Mutating a minibinder against an alphaproteobacterial DNA-binding protein

The target is a DNA-binding protein from Alphaproteobacteria: MRRAERLIRIVQALREAAPGAVTAHEMGHRFEVSERTIYRDIAHLIGSGAPIDGEAGVGYVLRPGFDLPPLNFSFEQLDALALGARLVKATGDKDLASAANEALAKIEHALPDTHRQRLRNVPLFAAFLDETVRPEAFGPVRNAIANRRKLRVRYQSLADDTTERVIRPLALTCFGRVWLLSAWCELRNDFRHFRTDRVERLTVLAESFEDEPGKRYEDMRRAA

The starting minibinder has 90 residues: MRFLSREEREERRRYRFIARLLMRILIPMAEELLYIIKNFLRTGDTDGAIDFAEEVIEYFKERGAELGETPEFKRILARLEALLKELKAA

Binder helices 1 and 2 cover a site that includes the target's hydrophobic Leu83, Phe128, Phe175 and Leu180, along with its charged Asp79, Asp190 and several arginines. All structures and binding effects here come from computer modelling rather than measurement.

1. I18R/F40L/R42K alters helix 1 of the starting design, where Ile18 touches target Asp79, Phe40 rests on target His193 and Arg42 pairs with target Asp190. Predicted binding is much weaker. The mutant cannot be placed reliably on the target, so the cause is unresolved.

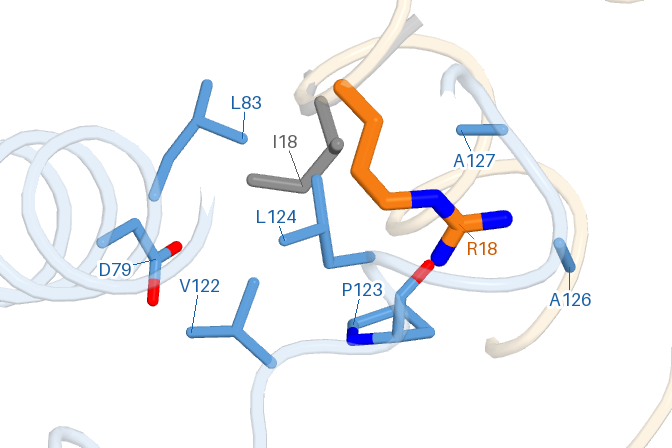
I18R, overlaid on the earlier pose near target Asp79 and Pro123, with the old side chain gray, the new one orange and target residues blue. The close-ups each come from a single predicted structure, whose polar contacts are dashed; some don't hold up in repeat predictions, and the text doesn't count them.

2. F17M/E66D replaces Phe17, which lies against target Glu76 and Asp79, and helix 2's Glu66, which grazes target Ala127. Predicted affinity decreases. Neither new residue holds a contact, and binder Glu32 leaves target Phe175, but these changes do not clearly explain the decline.

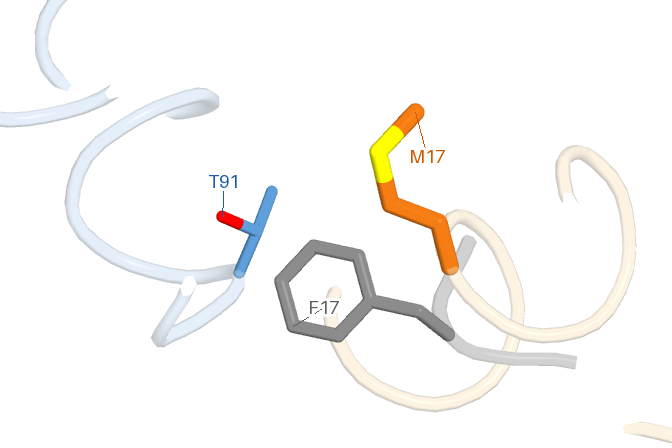
F17M near target Thr91, with the old binder overlaid on the new pose.

3. L33Y/I36V changes helix 1's Leu33, on target Phe175, and Ile36, on target Leu180 and His193. The pair is predicted to impair binding. Both keep their partners and Val36 adds target Phe175, but polar links to target Tyr217 and Arg195 disappear elsewhere. The tyrosine hydroxyl may suit this hydrophobic patch poorly.

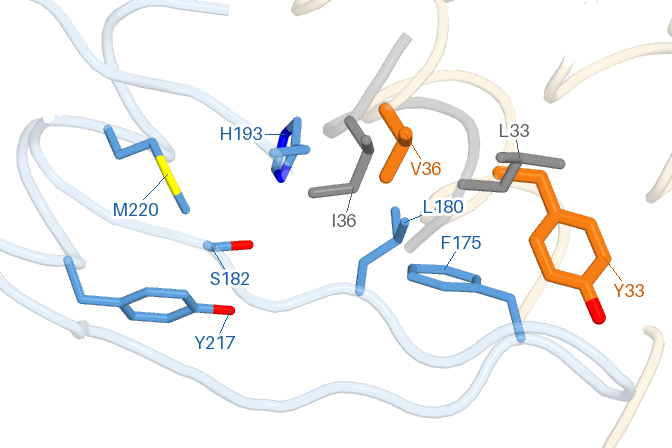
L33Y/I36V beside target Phe175, Leu180 and His193.

4. F17Q/V56E/E66N/L67F revisits Phe17 and Glu66 and also changes helix 2's Val56, which touches target Phe175, and Leu67, which has no stable partner. Predicted affinity decreases sharply, and no dependable pose emerges. Burying a carboxylate against target Phe175 is a plausible cause, though the mutations cannot be separated.

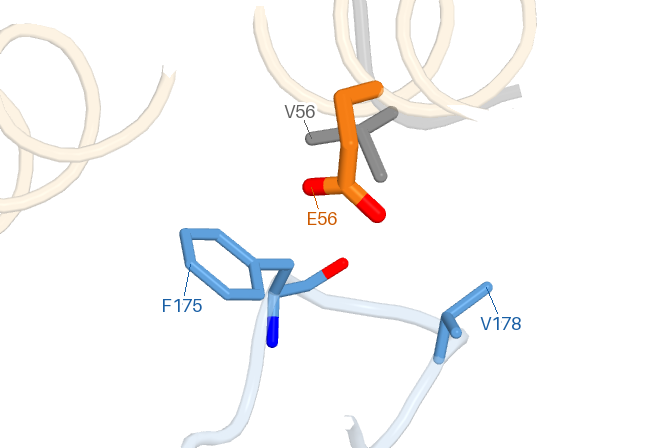
V56E, overlaid on the earlier pose near target Phe175 and Val178.

5. F17Y/R42W/D47F/D51Q changes Phe17 and three charged residues. Arg42 pairs with target Asp190, Asp47 brushes target Leu158, and Asp51 bridges target Arg195 and Arg198. The mutant is predicted to diminish binding greatly. Its placement is uncertain, but removing salt bridges from both helices may be costly.

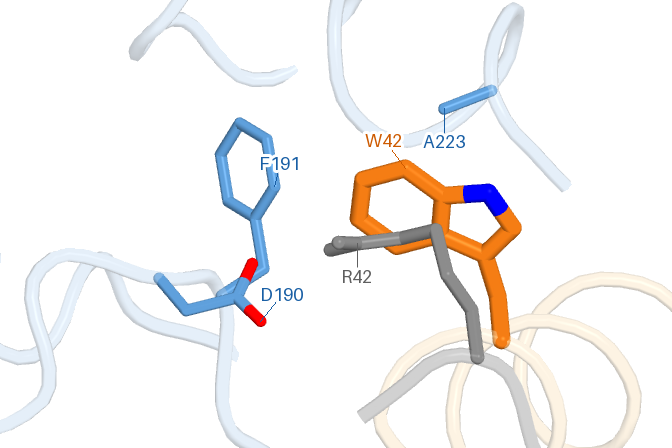
R42W near target Asp190, Phe191 and Ala223.

6. L33F/Y35V/G48E replaces Leu33 on target Phe175, Tyr35 on target Arg221, and Gly48, which scarcely reaches target Leu158. Predicted binding is stronger, and this becomes the current lead. Phe33 spans target Thr173 and Phe175, Val35 meets target Met220 and Arg221, and Glu48 lies against target Leu158. Binder Thr43 and Asp45 also engage target Arg188. Fuller packing and these polar links probably outweigh the few contacts lost elsewhere.

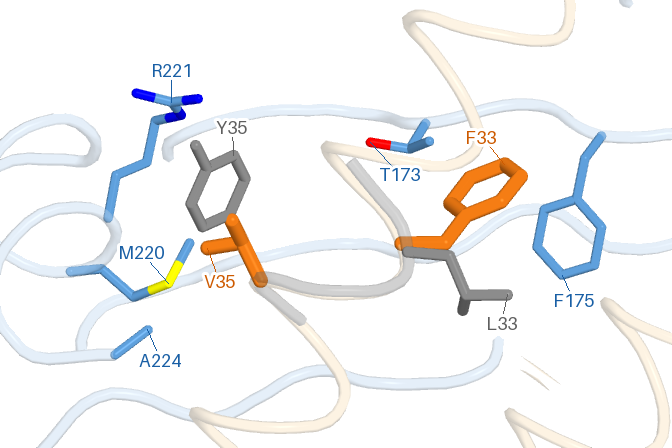
L33F/Y35V with target Thr173, Phe175, Met220 and Arg221.

7. Y59F/R63K/E66L alters helix 2. Tyr59 rests on target Phe175 and Gly176, Arg63 contacts target Phe128 and Glu131, and Glu66 sits near that same glutamate. Predicted affinity is essentially unchanged, so the current lead stays. Phe59 preserves the packing, while Lys63 only skims target Ala127 and Leu66 has no steady partner. Relief of charge repulsion may offset the lost salt bridge.

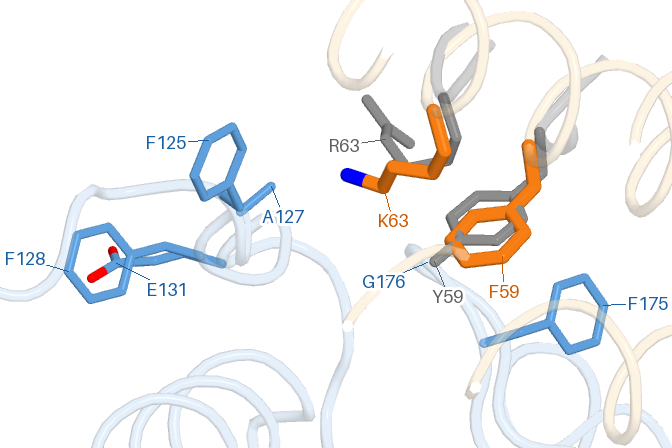
Y59F/R63K near target Ala127, Phe128, Glu131 and Phe175.

8. L21E/E32D/R42L changes Leu21 on target Leu83, Glu32, which bonds to target Tyr217 and Arg221, and Arg42, the partner of target Asp190. Predicted binding is far weaker. Asp32 retains both polar bonds, whereas Glu21 and Leu42 disengage. The lost hydrophobic contact and salt bridge are therefore the likelier causes.

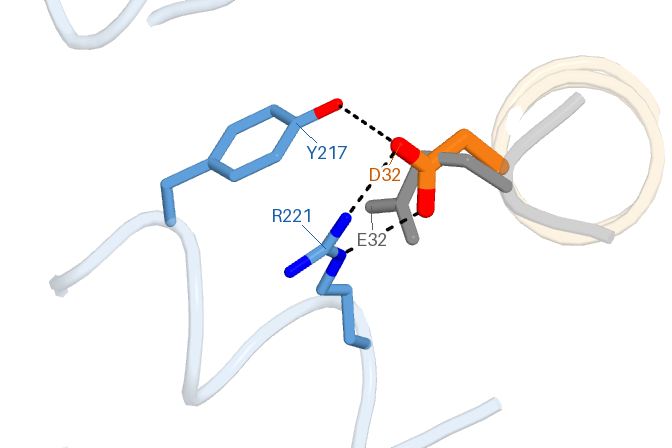
E32D with target Tyr217 and Arg221.

9. Y59F/R63S/L67N returns to Tyr59, on target Phe175, and Arg63, paired with target Glu131, and adds Leu67, which now touches target Leu124 and Phe128. Predicted binding holds about level. Phe59 keeps its partners while Ser63 and Asn67 lose theirs, suggesting that this end of helix 2 is tolerant.

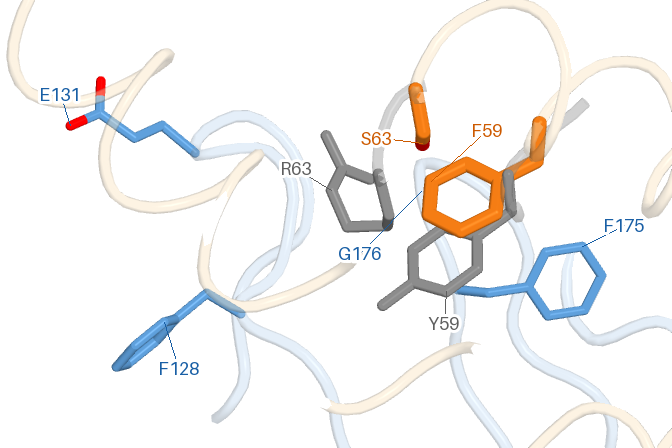
Y59F/R63S near target Phe128, Glu131 and Phe175.

10. L21F/L22E/E55D replaces two leucines on target Leu83, with Leu22 also reaching target Leu124 and Phe128, and shortens Glu55, the partner of target Arg195. Predicted affinity hardly moves. Phe21 keeps its packing and Asp55 its salt bridge, but Glu22 loses contact. A new bridge from binder Glu48 to target Arg198 may compensate.

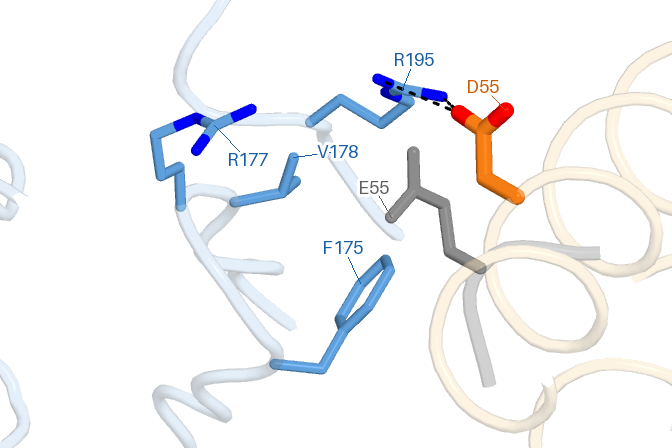
E55D beside target Phe175, Val178 and Arg195.

11. F40Y/R63K changes Phe40, against target His193, and Arg63, against target Phe128 and Glu131. Predicted binding is about the same, and mutant 6 remains the current lead. Tyr40 adds a hydrogen bond to the backbone of target His193, and Lys63 keeps the arginine's partners. The new bond may only repay the cost of taking a hydroxyl out of water.

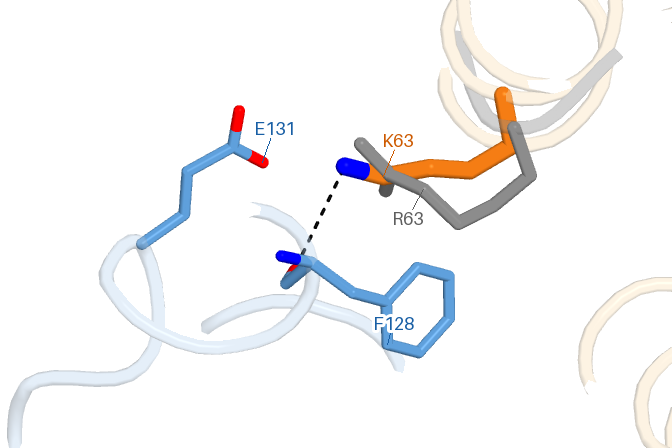
R63K with target Phe128 and Glu131.

12. F17H/I25Y/N39T/R42L runs along helix 1. Phe17 and Ile25 touch the target lightly, Asn39 hydrogen-bonds to target His193, and Arg42 pairs with target Asp190. The set is predicted to diminish binding. Tyr25 settles on target Leu87, and Thr39 and Leu42 both make packing contacts, but the hydrogen bond and salt bridge are gone. Packing seems an inadequate substitute here.

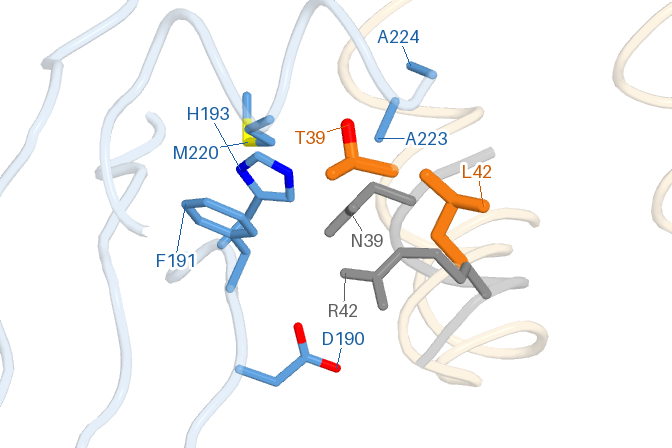
N39T/R42L near target Asp190, His193, Met220 and Ala223.

13. Y15E/P28G/Y59F/R63K changes Tyr15 on target Leu124, Pro28, which has no stable partner, Tyr59 on target Phe175, and Arg63 on target Phe128 and Glu131. Predicted affinity increases, making this the current lead. Glu15 and Gly28 hold no contacts, but binder Phe59 and Ile25 now reach target Phe128, and Lys63 bonds to the backbone of target Ala127. Y59F/R63K brings no gain in mutant 7, so context appears to matter. Removing the proline might let helix 1 settle differently.

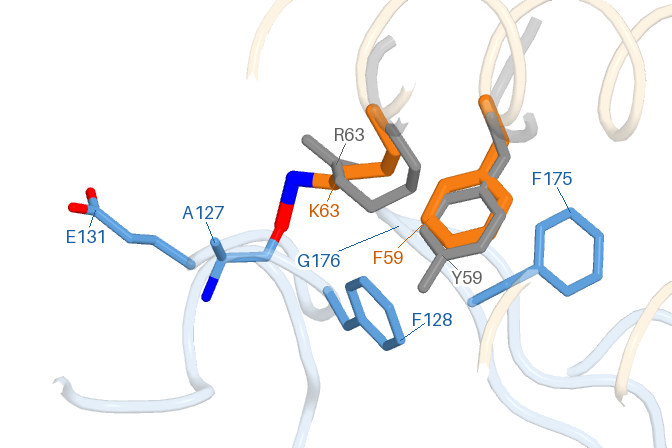
Y59F/R63K with target Ala127, Phe128, Phe175 and Gly176.

14. L22I/E31W/T43I/D45N replaces Leu22, on target Leu83, Phe125 and Phe128, the uninvolved Glu31, and Thr43 and the loop residue Asp45, which both engage target Arg188. Predicted binding is weaker. Ile22 keeps only target Phe128, Trp31 finds no partner, and Ile43 and Asn45 lie by target Arg192 instead. Since mutant 10 tolerates losing Leu22's contacts, the broken links to target Arg188 may matter more.

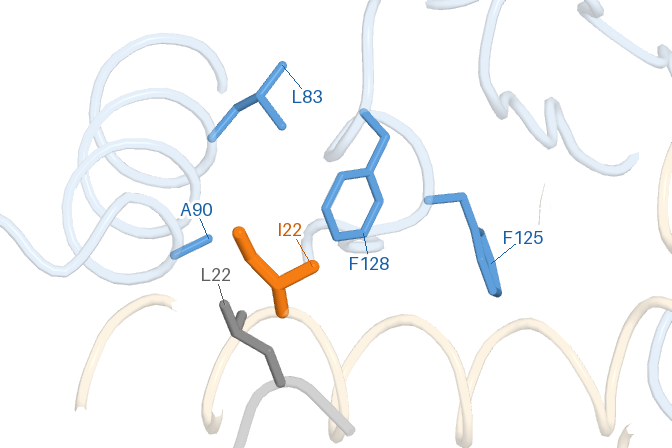
L22I near target Leu83, Phe125 and Phe128.

15. I18Y/E32F/I36L/E48I changes Ile18 on target Asp79, Glu32 on target Tyr217 and Arg221, Ile36 on target Leu180 and His193, and Glu48 on target Leu158. The mutant is predicted to impair binding severely. No trustworthy pose is available to show why, although phenylalanine cannot supply Glu32's hydrogen bond or salt bridge.

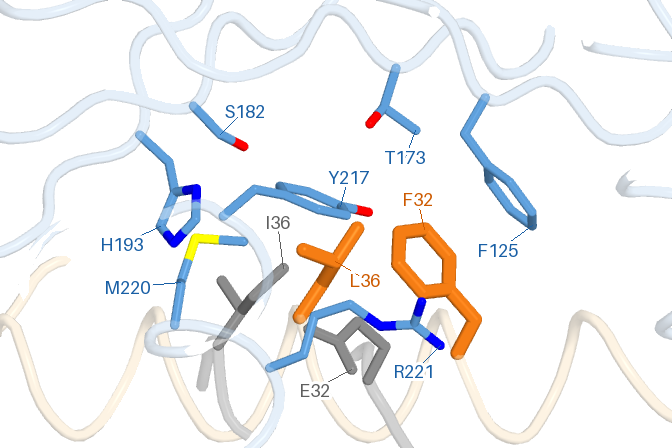
E32F/I36L near target His193, Tyr217 and Arg221.

16. F17N/I36V replaces Phe17, against target Glu76 and Asp79, and trims Ile36, against target Leu180 and His193. The pair is predicted to boost binding and is carried forward. Asn17 makes no lasting contact, while Val36 keeps its partners and adds target Phe175, as does binder Glu32. The smaller residue may allow a closer fit. I36V also occurs in mutant 3, where predicted binding falls, so it cannot be credited alone.

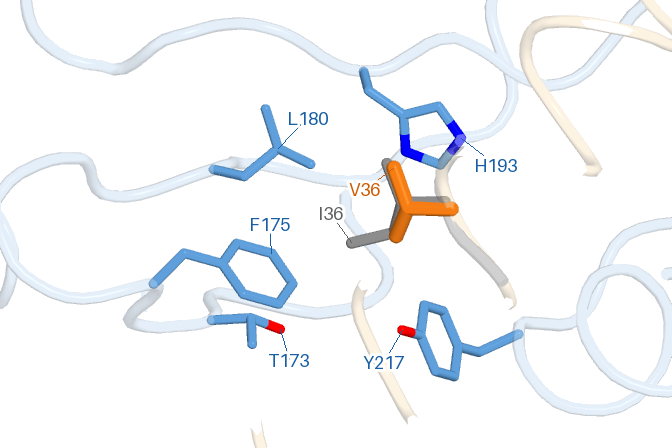
I36V with target Phe175, Leu180 and His193.

Mutant 16 is the best design overall, with much stronger predicted binding than the start and a confidently modelled interface. It carries Y15E/F17N/P28G/L33F/Y35V/I36V/G48E/Y59F/R63K.

Its sequence is: MRFLSREEREERRRERNIARLLMRILIGMAEEFLVVIKNFLRTGDTDEAIDFAEEVIEFFKEKGAELGETPEFKRILARLEALLKELKAA

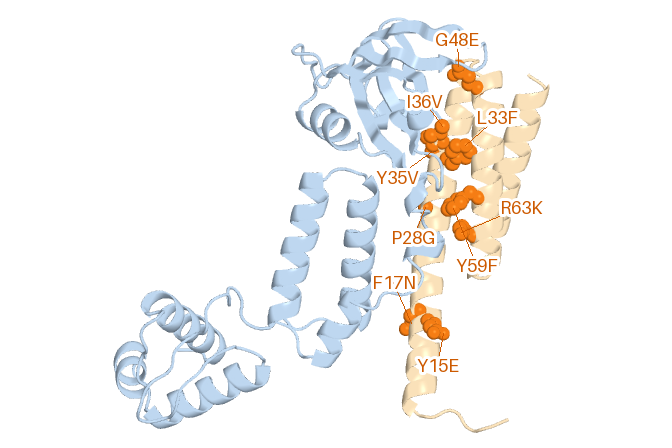
The whole final complex, with the target pale blue, the binder pale orange and side chains that differ from the start as orange spheres.

The predictions favor a hydrophobic center built around target Phe175, using aromatic rings at binder positions 33, 52 and 59, valines at 36 and 56, and Met29. Aliphatic side chains at binder positions 21, 22, 25 and 26 extend this surface over target Leu83 and Phe128, and a ring at 40 covers target His193.

Around that center, they favor matched polar partners. Acidic binder residues at 32, 45, 48, 51, 55 and 62 meet the target's arginines, binder Arg14 and Arg42 pair with target Asp79 and Asp190, and binder Asn39 hydrogen-bonds to target His193. Binder position 63 is comparatively permissive, and 17 need not touch the target.

Because every mutant combines several changes, the cautions are inferences. The predictions argue against a charge at binder position 56 or a hydroxyl at 33, both facing target Phe175, and against large replacements for Ile18. They also disfavor giving up the polar bonds made by binder positions 32, 39, 42, 45 and 51.